A phenylalanine closes the target chain, and this exposed aromatic ring at the very end of the protein is the most distinctive feature of the site described here. The target is a GIY-YIG nuclease family protein from Maricaulis, and the sequence used may be only one domain of it. The binder is a minibinder of 64 residues.

Target sequence: MRSRNCSTPAHGYQSAAFLVQSDGMRKWSSPLPFTAMSERRVPNRPGVYVLLRDETDPSSVLKIASSRSLRGAFSQIRLEPAGNWPVRPTGFLYFESLSESEEATRFLAEFRDRRGQRPMYNSGF

Starting design: EEEEETEEDRERHRKMADYLRRAAAYAREGGESDEEIARNFWAFLRKKIPSRGAARRVLRRALA

Structure prediction before any mutation:
Amino acid sequence: MRSRNCSTPAHGYQSAAFLVQSDGMRKWSSPLPFTAMSERRVPNRPGVYVLLRDETDPSSVLKIASSRSLRGAFSQIRLEPAGNWPVRPTGFLYFESLSESEEATRFLAEFRDRRGQRPMYNSGF
Amino acid sequence: EEEEETEEDRERHRKMADYLRRAAAYAREGGESDEEIARNFWAFLRKKIPSRGAARRVLRRALA
Repeated sequence: MRSRNCSTPAHGYQSAAFLVQSDGMRKWSSPLPFTAMSERRVPNRPGVYVLLRDETDPSSVLKIASSRSLRGAFSQIRLEPAGNWPVRPTGFLYFESLSESEEATRFLAEFRDRRGQRPMYNSGF
Repeated sequence: EEEEETEEDRERHRKMADYLRRAAAYAREGGESDEEIARNFWAFLRKKIPSRGAARRVLRRALA
């Protein structure tokens, strides 16, 4: 068994109490590159997304944010000029949720607790 | 023409340089060359700082 999963009692609450989001389709996607083909795989639904510097490195988090349309966020980022990003994101992860704003806040707090600061693009300019 | 900086502008530019220093460390960790970093940061700064002189100073500070 890999140590990627944190199977502790602290997390059992979320796995057992997913009723808040109705269906329980509560898992992170695989990382996606910013291509037209990937855009078709991103749902047009609310959720949390993560931008990665390197699609193959899940620790390379640049931003954690919510959107009422994950596909809309994906499309907007894919079409943005290179100059909008001093370090260009190359990977996109998502987590569908009807409570997307609250979930994004929770994920940001967890990130800050682990890394000592928020992702670089969650700090403003 | 491009040199009318207030105290608030100086503070904002200093914070922006600090922000870009963090970004530079991240970009180098990802394998970007100094030339790529400078090019990308210039493109970003030109969108955020109307004065070319001020943008150049921030870039220099960020990469120092």

The closing phenylalanine is F125. Around it the site gathers other largely nonpolar residues of the target: P86 and its neighbour W85 in a loop, M120 and Y121 in a helix, and L62 in a strand. Polar character comes from N84 and S123, from the backbone of the loop around R118, and from the positively charged R53 at one edge.

In the starting design, two binder helices covered this surface. On helix 1, K15, M16 and Y19 touched the target's F125, with Y19 also reaching M120 and Y121. L20 met P86, A23 met M120, and R22 combined contacts to Q117 and M120 with a hydrogen bond to the backbone of R118. Y26 packed against L62 and M120 and hydrogen-bonded to the backbone of V61. On helix 2, F41 and F44 both rested on P86, while K47 lay against G83.

The structures are computed, and every effect reported below rests on how a structure prediction model judged the interface; nothing was measured. Each design was compared with the template, meaning the best design up to that point.

F44W

The first swap, F44W, replaced one aromatic residue of helix 2 with a larger one. The result was a far better predicted binder, and W44 was carried forward. In the starting design, F44 touched only the target's P86. W44 kept that contact and added N84, W85 and F125, so one side chain now linked the proline loop to the end of the target chain. The wider aromatic surface of tryptophan probably accounts for the gain.

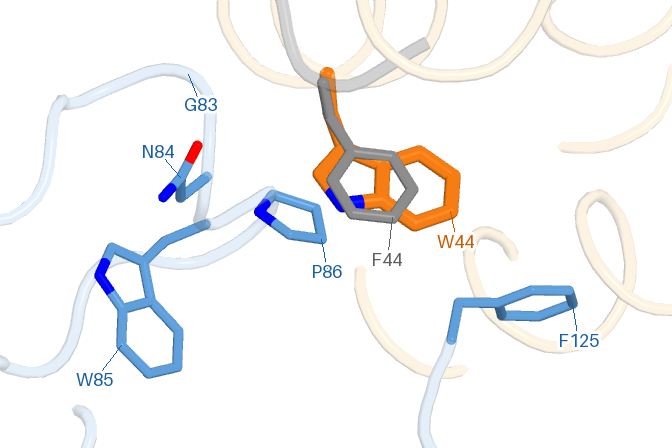
Close-up of F44W, with the old side chain in gray, the new one in orange and the target's G83, N84, W85, P86 and F125 in blue. These views use one predicted model apiece and draw its polar contacts as dashes; the description keeps to bonds found in a majority of the models.

Y26E

The next design carried Y26E, on helix 1. It was a poorer predicted binder than the template, so Y26 stayed. The tyrosine had packed on the target's L62 and M120, and its side chain had hydrogen-bonded to the backbone of V61. E26 lost all three and formed a salt bridge with R53 instead; a hydrogen bond from the binder's backbone to R53 was present in both designs. The new charge pairing seemingly did not repay the lost packing and hydrogen bond.

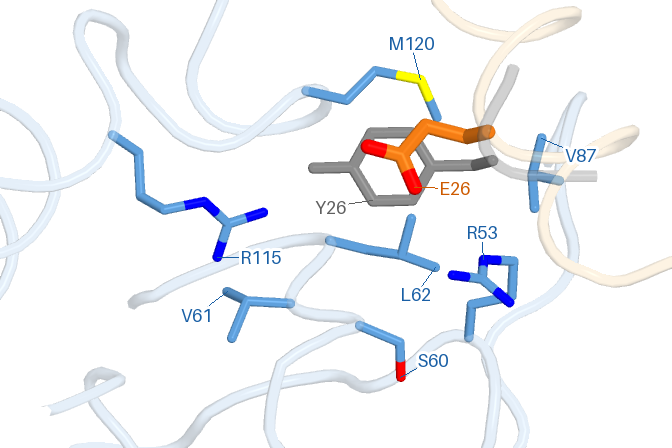
Close-up of Y26E with the target's R53, S60, V61, L62, V87, R115 and M120.

A27L

In A27L, a small residue of helix 1 became a bulkier nonpolar one. This swap was predicted to destabilize the complex, and A27 was kept. The alanine had made only marginal contact with the target's V87, whereas L27 packed on M120. The binder, however, shifted in its predicted pose. Y19 lost M120 and gained G124, and R22 lost Q117 and its hydrogen bond to the backbone of R118, while Y26 picked up Q117 and P119. The likely reason is size: leucine needed room that the template's pose did not offer.

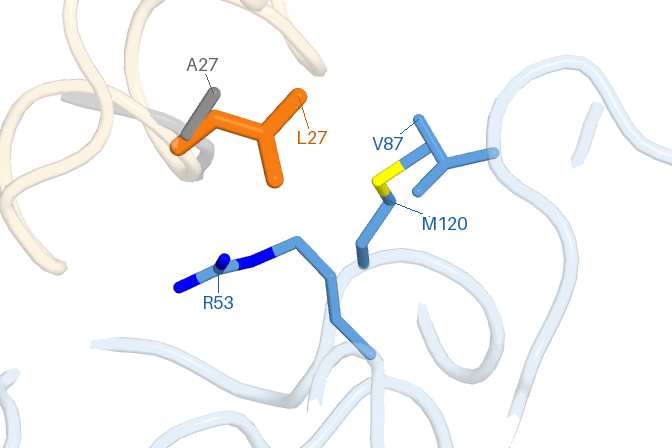
Close-up of A27L, the old binder laid onto the new pose, with the target's R53, V87 and M120.

Y19L

Y19L exchanged an aromatic residue at the centre of helix 1 for an aliphatic one. The design was a far poorer predicted binder, and the template was unchanged. Y19 had packed on M120, Y121 and F125 of the target. With L19, the model no longer placed the binder reliably, so no replacement contacts can be described. Leucine is nonpolar but has no ring, which suggests that this aromatic-lined part of the target needs more than greasiness.

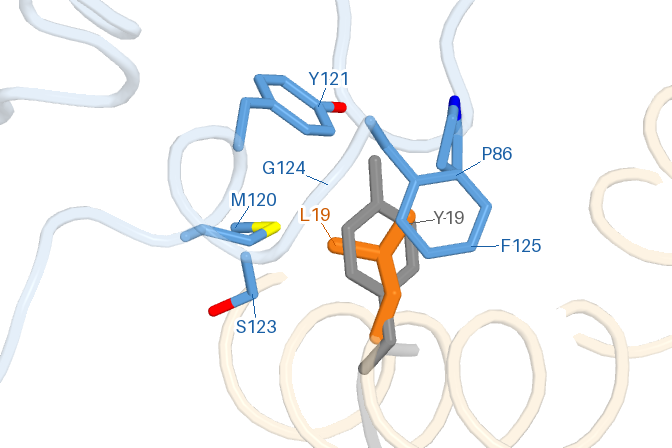
Close-up of Y19L with the target's P86, M120, Y121, S123, G124 and F125.

F41M

On helix 2, F41M replaced a ring with a flexible, nonpolar chain. The complex was predicted to be greatly destabilized, and F41 remained in the template. The phenylalanine had packed on the target's P86; M41 held no lasting contact with the target. As both residues are nonpolar, the loss of the flat aromatic face against proline is the more plausible explanation.

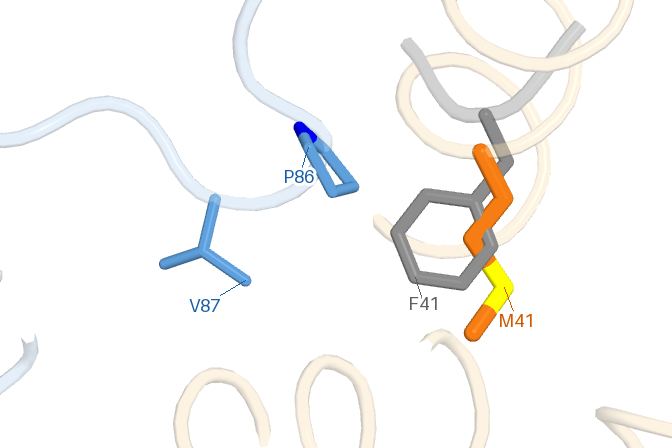
Close-up of F41M with the target's P86 and V87.

M16N

M16N put a polar amide in place of a nonpolar side chain on helix 1. By prediction this was a much poorer binder, and it was not carried forward. M16 had packed on the target's F125, whereas the design with N16 gave no pose that could be trusted. Asparagine prefers water to an aromatic ring, so polarity at this spot probably carried the cost.

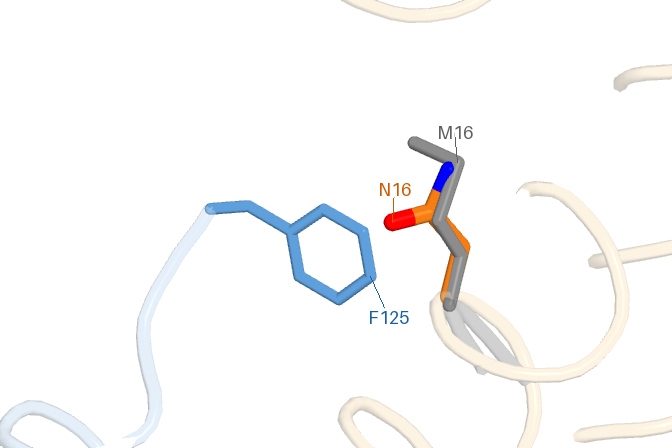
Close-up of M16N, the variant laid onto the earlier design's pose, with the target's F125.

R12L and Y19F

Two swaps on helix 1 came together here: R12L, near its start, and Y19F, at its centre. The pair made a better predicted binder and became the new template. R12 had only grazed the target's F125, while L12 packed on it. F19 kept the tyrosine's contacts with M120, Y121 and F125 and added P86. Both swaps made the surface facing the target less polar, which may suit its nonpolar character, but the design does not show how much each contributed.

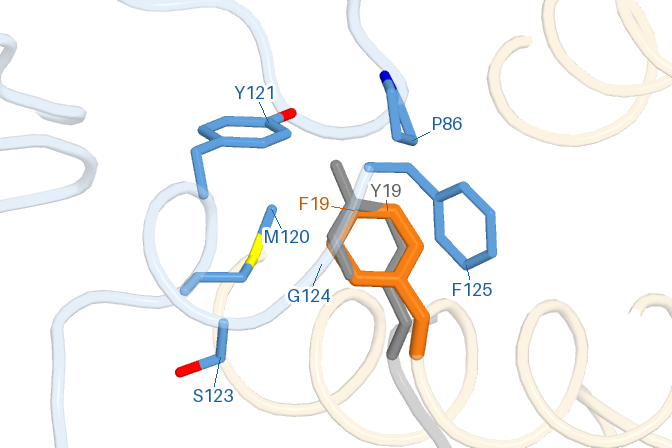
Close-up of Y19F with the target's P86, M120, Y121, S123, G124 and F125.

F19Y and W44F

The following design returned two positions to their starting residues, F19Y on helix 1 and W44F on helix 2, while L12 stayed. It was a far poorer predicted binder, and F19 and W44 were retained. Y19 still touched P86, M120, Y121 and F125 of the target and even added G124. F44 kept only P86, losing N84 and F125, and K15 also lost its contact with F125. The smaller ring at position 44 could explain the narrower footprint, though the two swaps cannot be separated here.

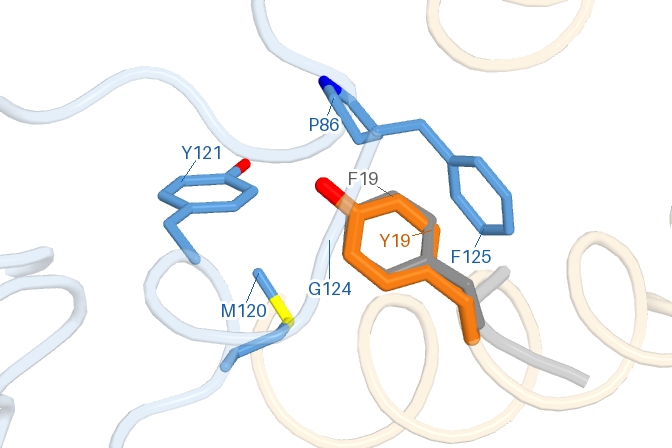
Close-up of F19Y with the target's P86, M120, Y121, G124 and F125.

F41Y

F41Y kept the ring on helix 2 but added a hydroxyl group. Even so, the design was predicted to be a far poorer binder, and the template kept F41. The phenylalanine packed on the target's P86; with Y41 the model did not arrive at a dependable pose. The added polar group, or the space it takes up, may be poorly tolerated beside the proline.

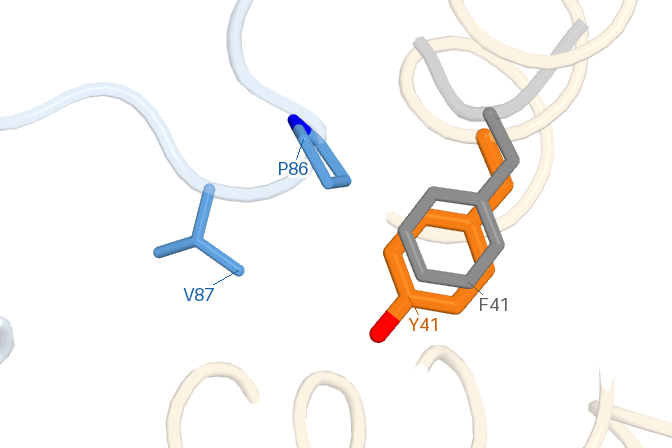
Close-up of F41Y with the target's P86 and V87.

Y26E in the newer template

Y26E was tried again, now alongside L12, F19 and W44. This time the swap was predicted to stabilize the complex, and E26 was carried forward. In this template, Y26 packed on the target's L62 and M120 but no longer showed the hydrogen bond to the backbone of V61. E26 gave up M120, kept L62 and formed a salt bridge with R53, while the binder's E29 lost its own salt bridge with that arginine. The opposite charges suit each other, and the swap probably paid off here because less was given up than before.

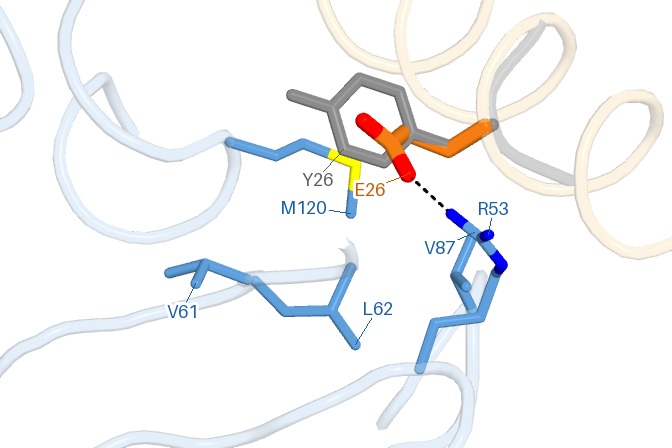
Close-up of Y26E in the newer template with the target's R53, V61, L62, V87 and M120.

N40P

N40P introduced a proline into helix 2. The outcome was a much poorer predicted binder, so N40 was kept. The asparagine had been only at the fringe of the target's P86, and P40 packed on it more fully. The contacts therefore do not account for the drop. Proline cannot make the usual backbone hydrogen bond within a helix, so the harm may lie in the binder's own fold.

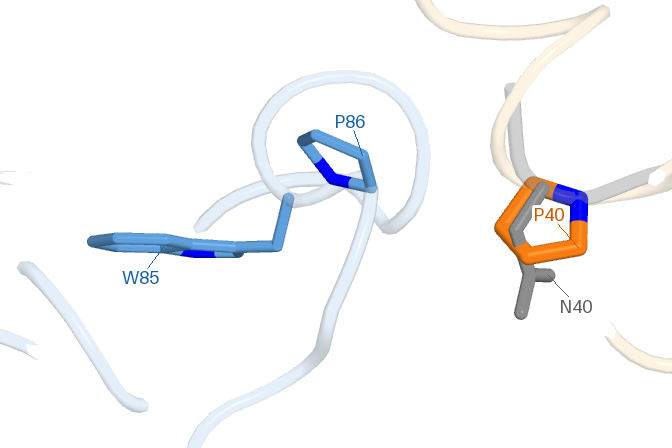
Close-up of N40P with the target's W85 and P86.

A23K

On helix 1, A23K turned a small residue into a long, positively charged one. It was predicted to destabilize the complex strongly, and A23 stayed in place. The alanine had packed closely on the target's M120, and the model found no convincing pose with K23. A bulky charge is an unlikely partner for a nonpolar methionine at a position that alanine fills.

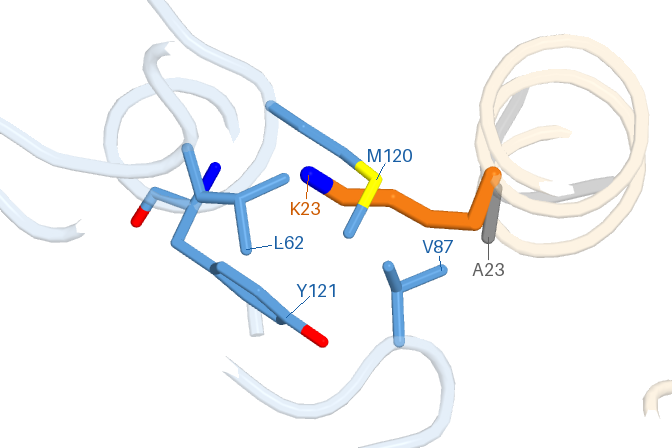
Close-up of A23K, the variant laid onto the earlier design's pose, with the target's L62, V87, M120 and Y121.

K15I and W44M

This design paired K15I on helix 1 with W44M on helix 2. It was a far poorer predicted binder than the template, which kept both original residues. K15 had packed on the target's F125, and W44 on N84, P86 and F125. No trustworthy pose emerged for the double variant. Losing the broad ring of tryptophan is a reasonable suspect, but the effect of K15I was not isolated.

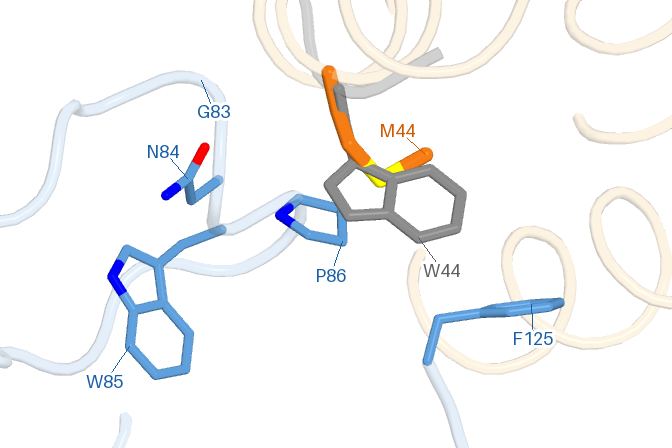
Close-up of W44M with the target's G83, N84, W85, P86 and F125.

A23Q and E26D

Two swaps on helix 1, A23Q and E26D, were combined next. Together they were predicted to weaken the complex severely, and neither was kept. A23 had packed on the target's M120, while E26 had paired with R53 and touched L62. The model could not settle the new side chains at the interface. Glutamine is larger and more polar than alanine, and aspartate is shorter than glutamate; either change could have mattered.

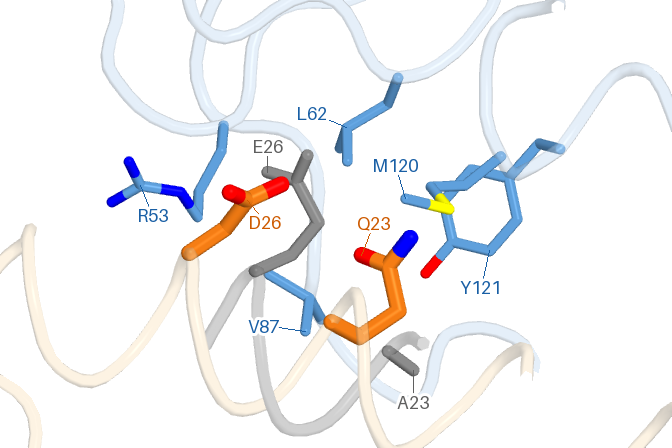
Close-up of E26D and A23Q with the target's R53, L62, V87, M120 and Y121.

A43R

A43R placed a long, charged side chain on helix 2. As a predicted binder the design was about level with the template, which was left as it was. A43 had scarcely met the target's G83, and R43 packed on it. Glycine has no side chain to offer in return, which may be why the extra contact brought no visible benefit.

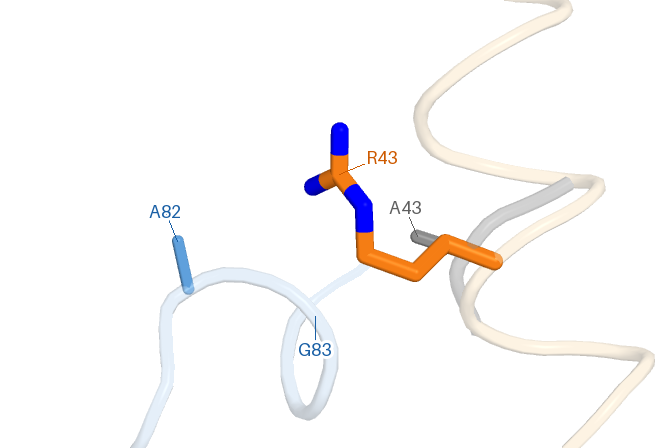
Close-up of A43R with the target's A82 and G83.

K15A and F19R

Here K15A shortened one side chain of helix 1, and F19R replaced an aromatic residue with a charged one. The design was a far poorer predicted binder and was not carried forward. In the template, K15 packed on the target's F125, and F19 touched P86, M120, Y121 and F125. No firm pose was predicted for the pair. A positive charge in the nonpolar setting of F19 is a likely source of trouble, but K15A may have contributed.

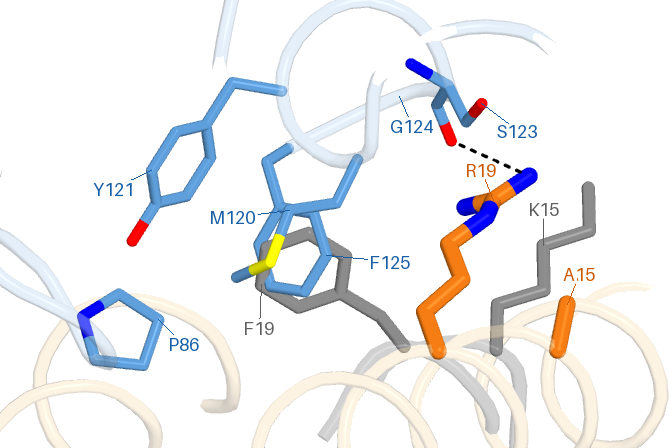
Close-up of F19R and K15A with the target's P86, M120, Y121, S123, G124 and F125.

G30E and N40D

G30E, at the end of helix 1, and N40D, on helix 2, each added a negative charge. The pair was predicted to destabilize the complex by a large margin, and the template stood. G30 had lain just within reach of the target's R53, and N40 at the edge of P86. Neither new side chain was placed with confidence. A negative charge near R53 might have been expected to help, so the contacts leave this result unexplained.

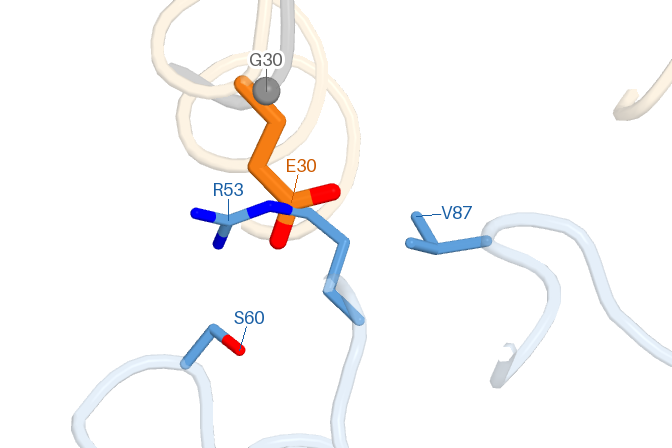
Close-up of G30E, the variant laid onto the earlier design's pose, with the target's R53, S60 and V87.

R22G and F41Y

R22G, on helix 1, was joined by F41Y, the helix 2 swap already tried alone. The design was a much poorer predicted binder, and R22 and F41 were kept. R22 had packed on the target's Q117 and M120 and hydrogen-bonded to S123 and the backbone of R118, while F41 had packed on P86. The model gave no secure pose. Glycine has no side chain with which to make R22's contacts, yet F41Y alone had already done great harm, so the share due to R22G is unknown.

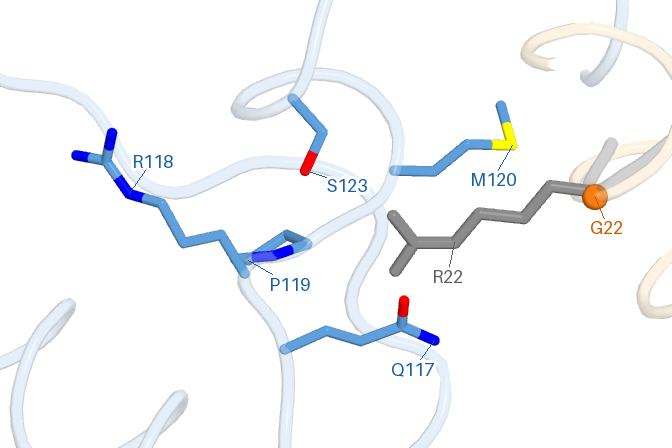
Close-up of R22G, the variant laid onto the earlier design's pose, with the target's Q117, R118, P119, M120 and S123.

A27L in the newer template

The last design repeated A27L with E26 now beside it. It was predicted to destabilize the complex greatly, and the alanine remained. A27 had brushed the target's V87, and L27 packed on it. This nonpolar contact looks favourable in itself, so the contacts do not explain the loss; leucine's extra bulk may again be the difficulty.

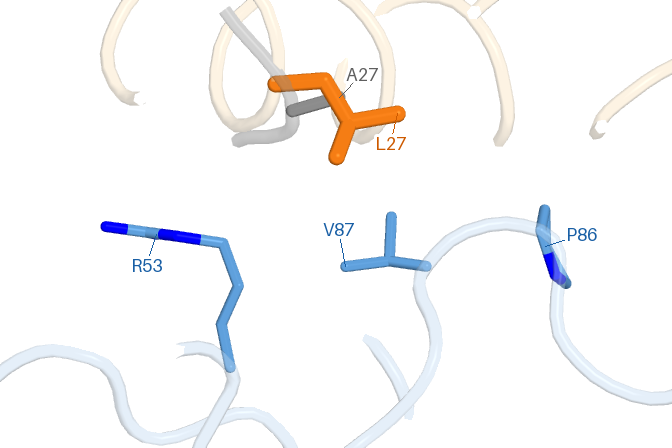
Close-up of A27L in the newer template with the target's R53, P86 and V87.

The best design overall was therefore the one that combined F44W, R12L, Y19F and Y26E, a far better predicted binder than the starting design.

Final design: EEEEETEEDRELHRKMADFLRRAAAEAREGGESDEEIARNFWAWLRKKIPSRGAARRVLRRALA

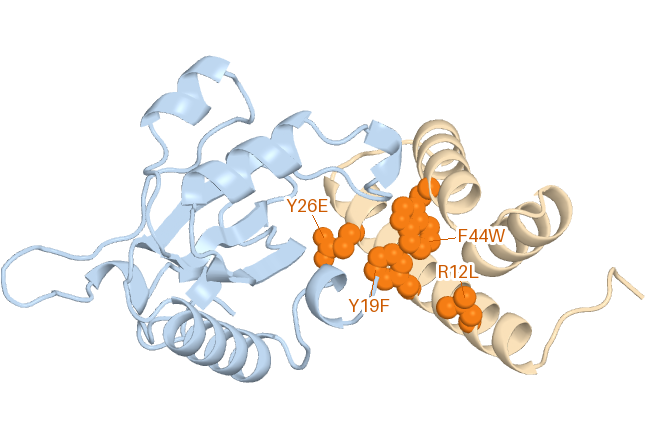
The whole final complex, with the target in pale blue, the binder in pale orange and the side chains that differ from the start shown as orange spheres.

What this target wants from a binder

The predictions favor a binder that lays aromatic and nonpolar side chains over the target's P86, M120, Y121 and F125. Position 44 has the clearest support: tryptophan did far better than phenylalanine when tested alone, and both designs that removed it fared far worse, though each carried a second swap. Position 41 favors phenylalanine, since neither methionine nor tyrosine served against P86. Position 19 calls for an aromatic residue. Phenylalanine appears in the best design, but its advantage over tyrosine was never isolated. M16 is best left nonpolar against F125, and L12 may help there too, although it arrived together with Y19F.

Small residues matter as well. Alanine is favored at position 23, against M120, and at position 27, where leucine failed twice. At the edge of the site, glutamate at position 26 can pair with the target's R53, but its value depended on the rest of the binder. R22, with its hydrogen bonds to S123 and the backbone of R118, seems worth keeping, as does K15 beside F125, though neither was tested alone.

The predictions advise against polar or charged side chains facing the nonpolar centre, against added bulk where alanine fits, and against proline within helix 2. They also suggest that a new contact is not an improvement in itself: P40, R43 and L27 each gained one without making a better predicted binder.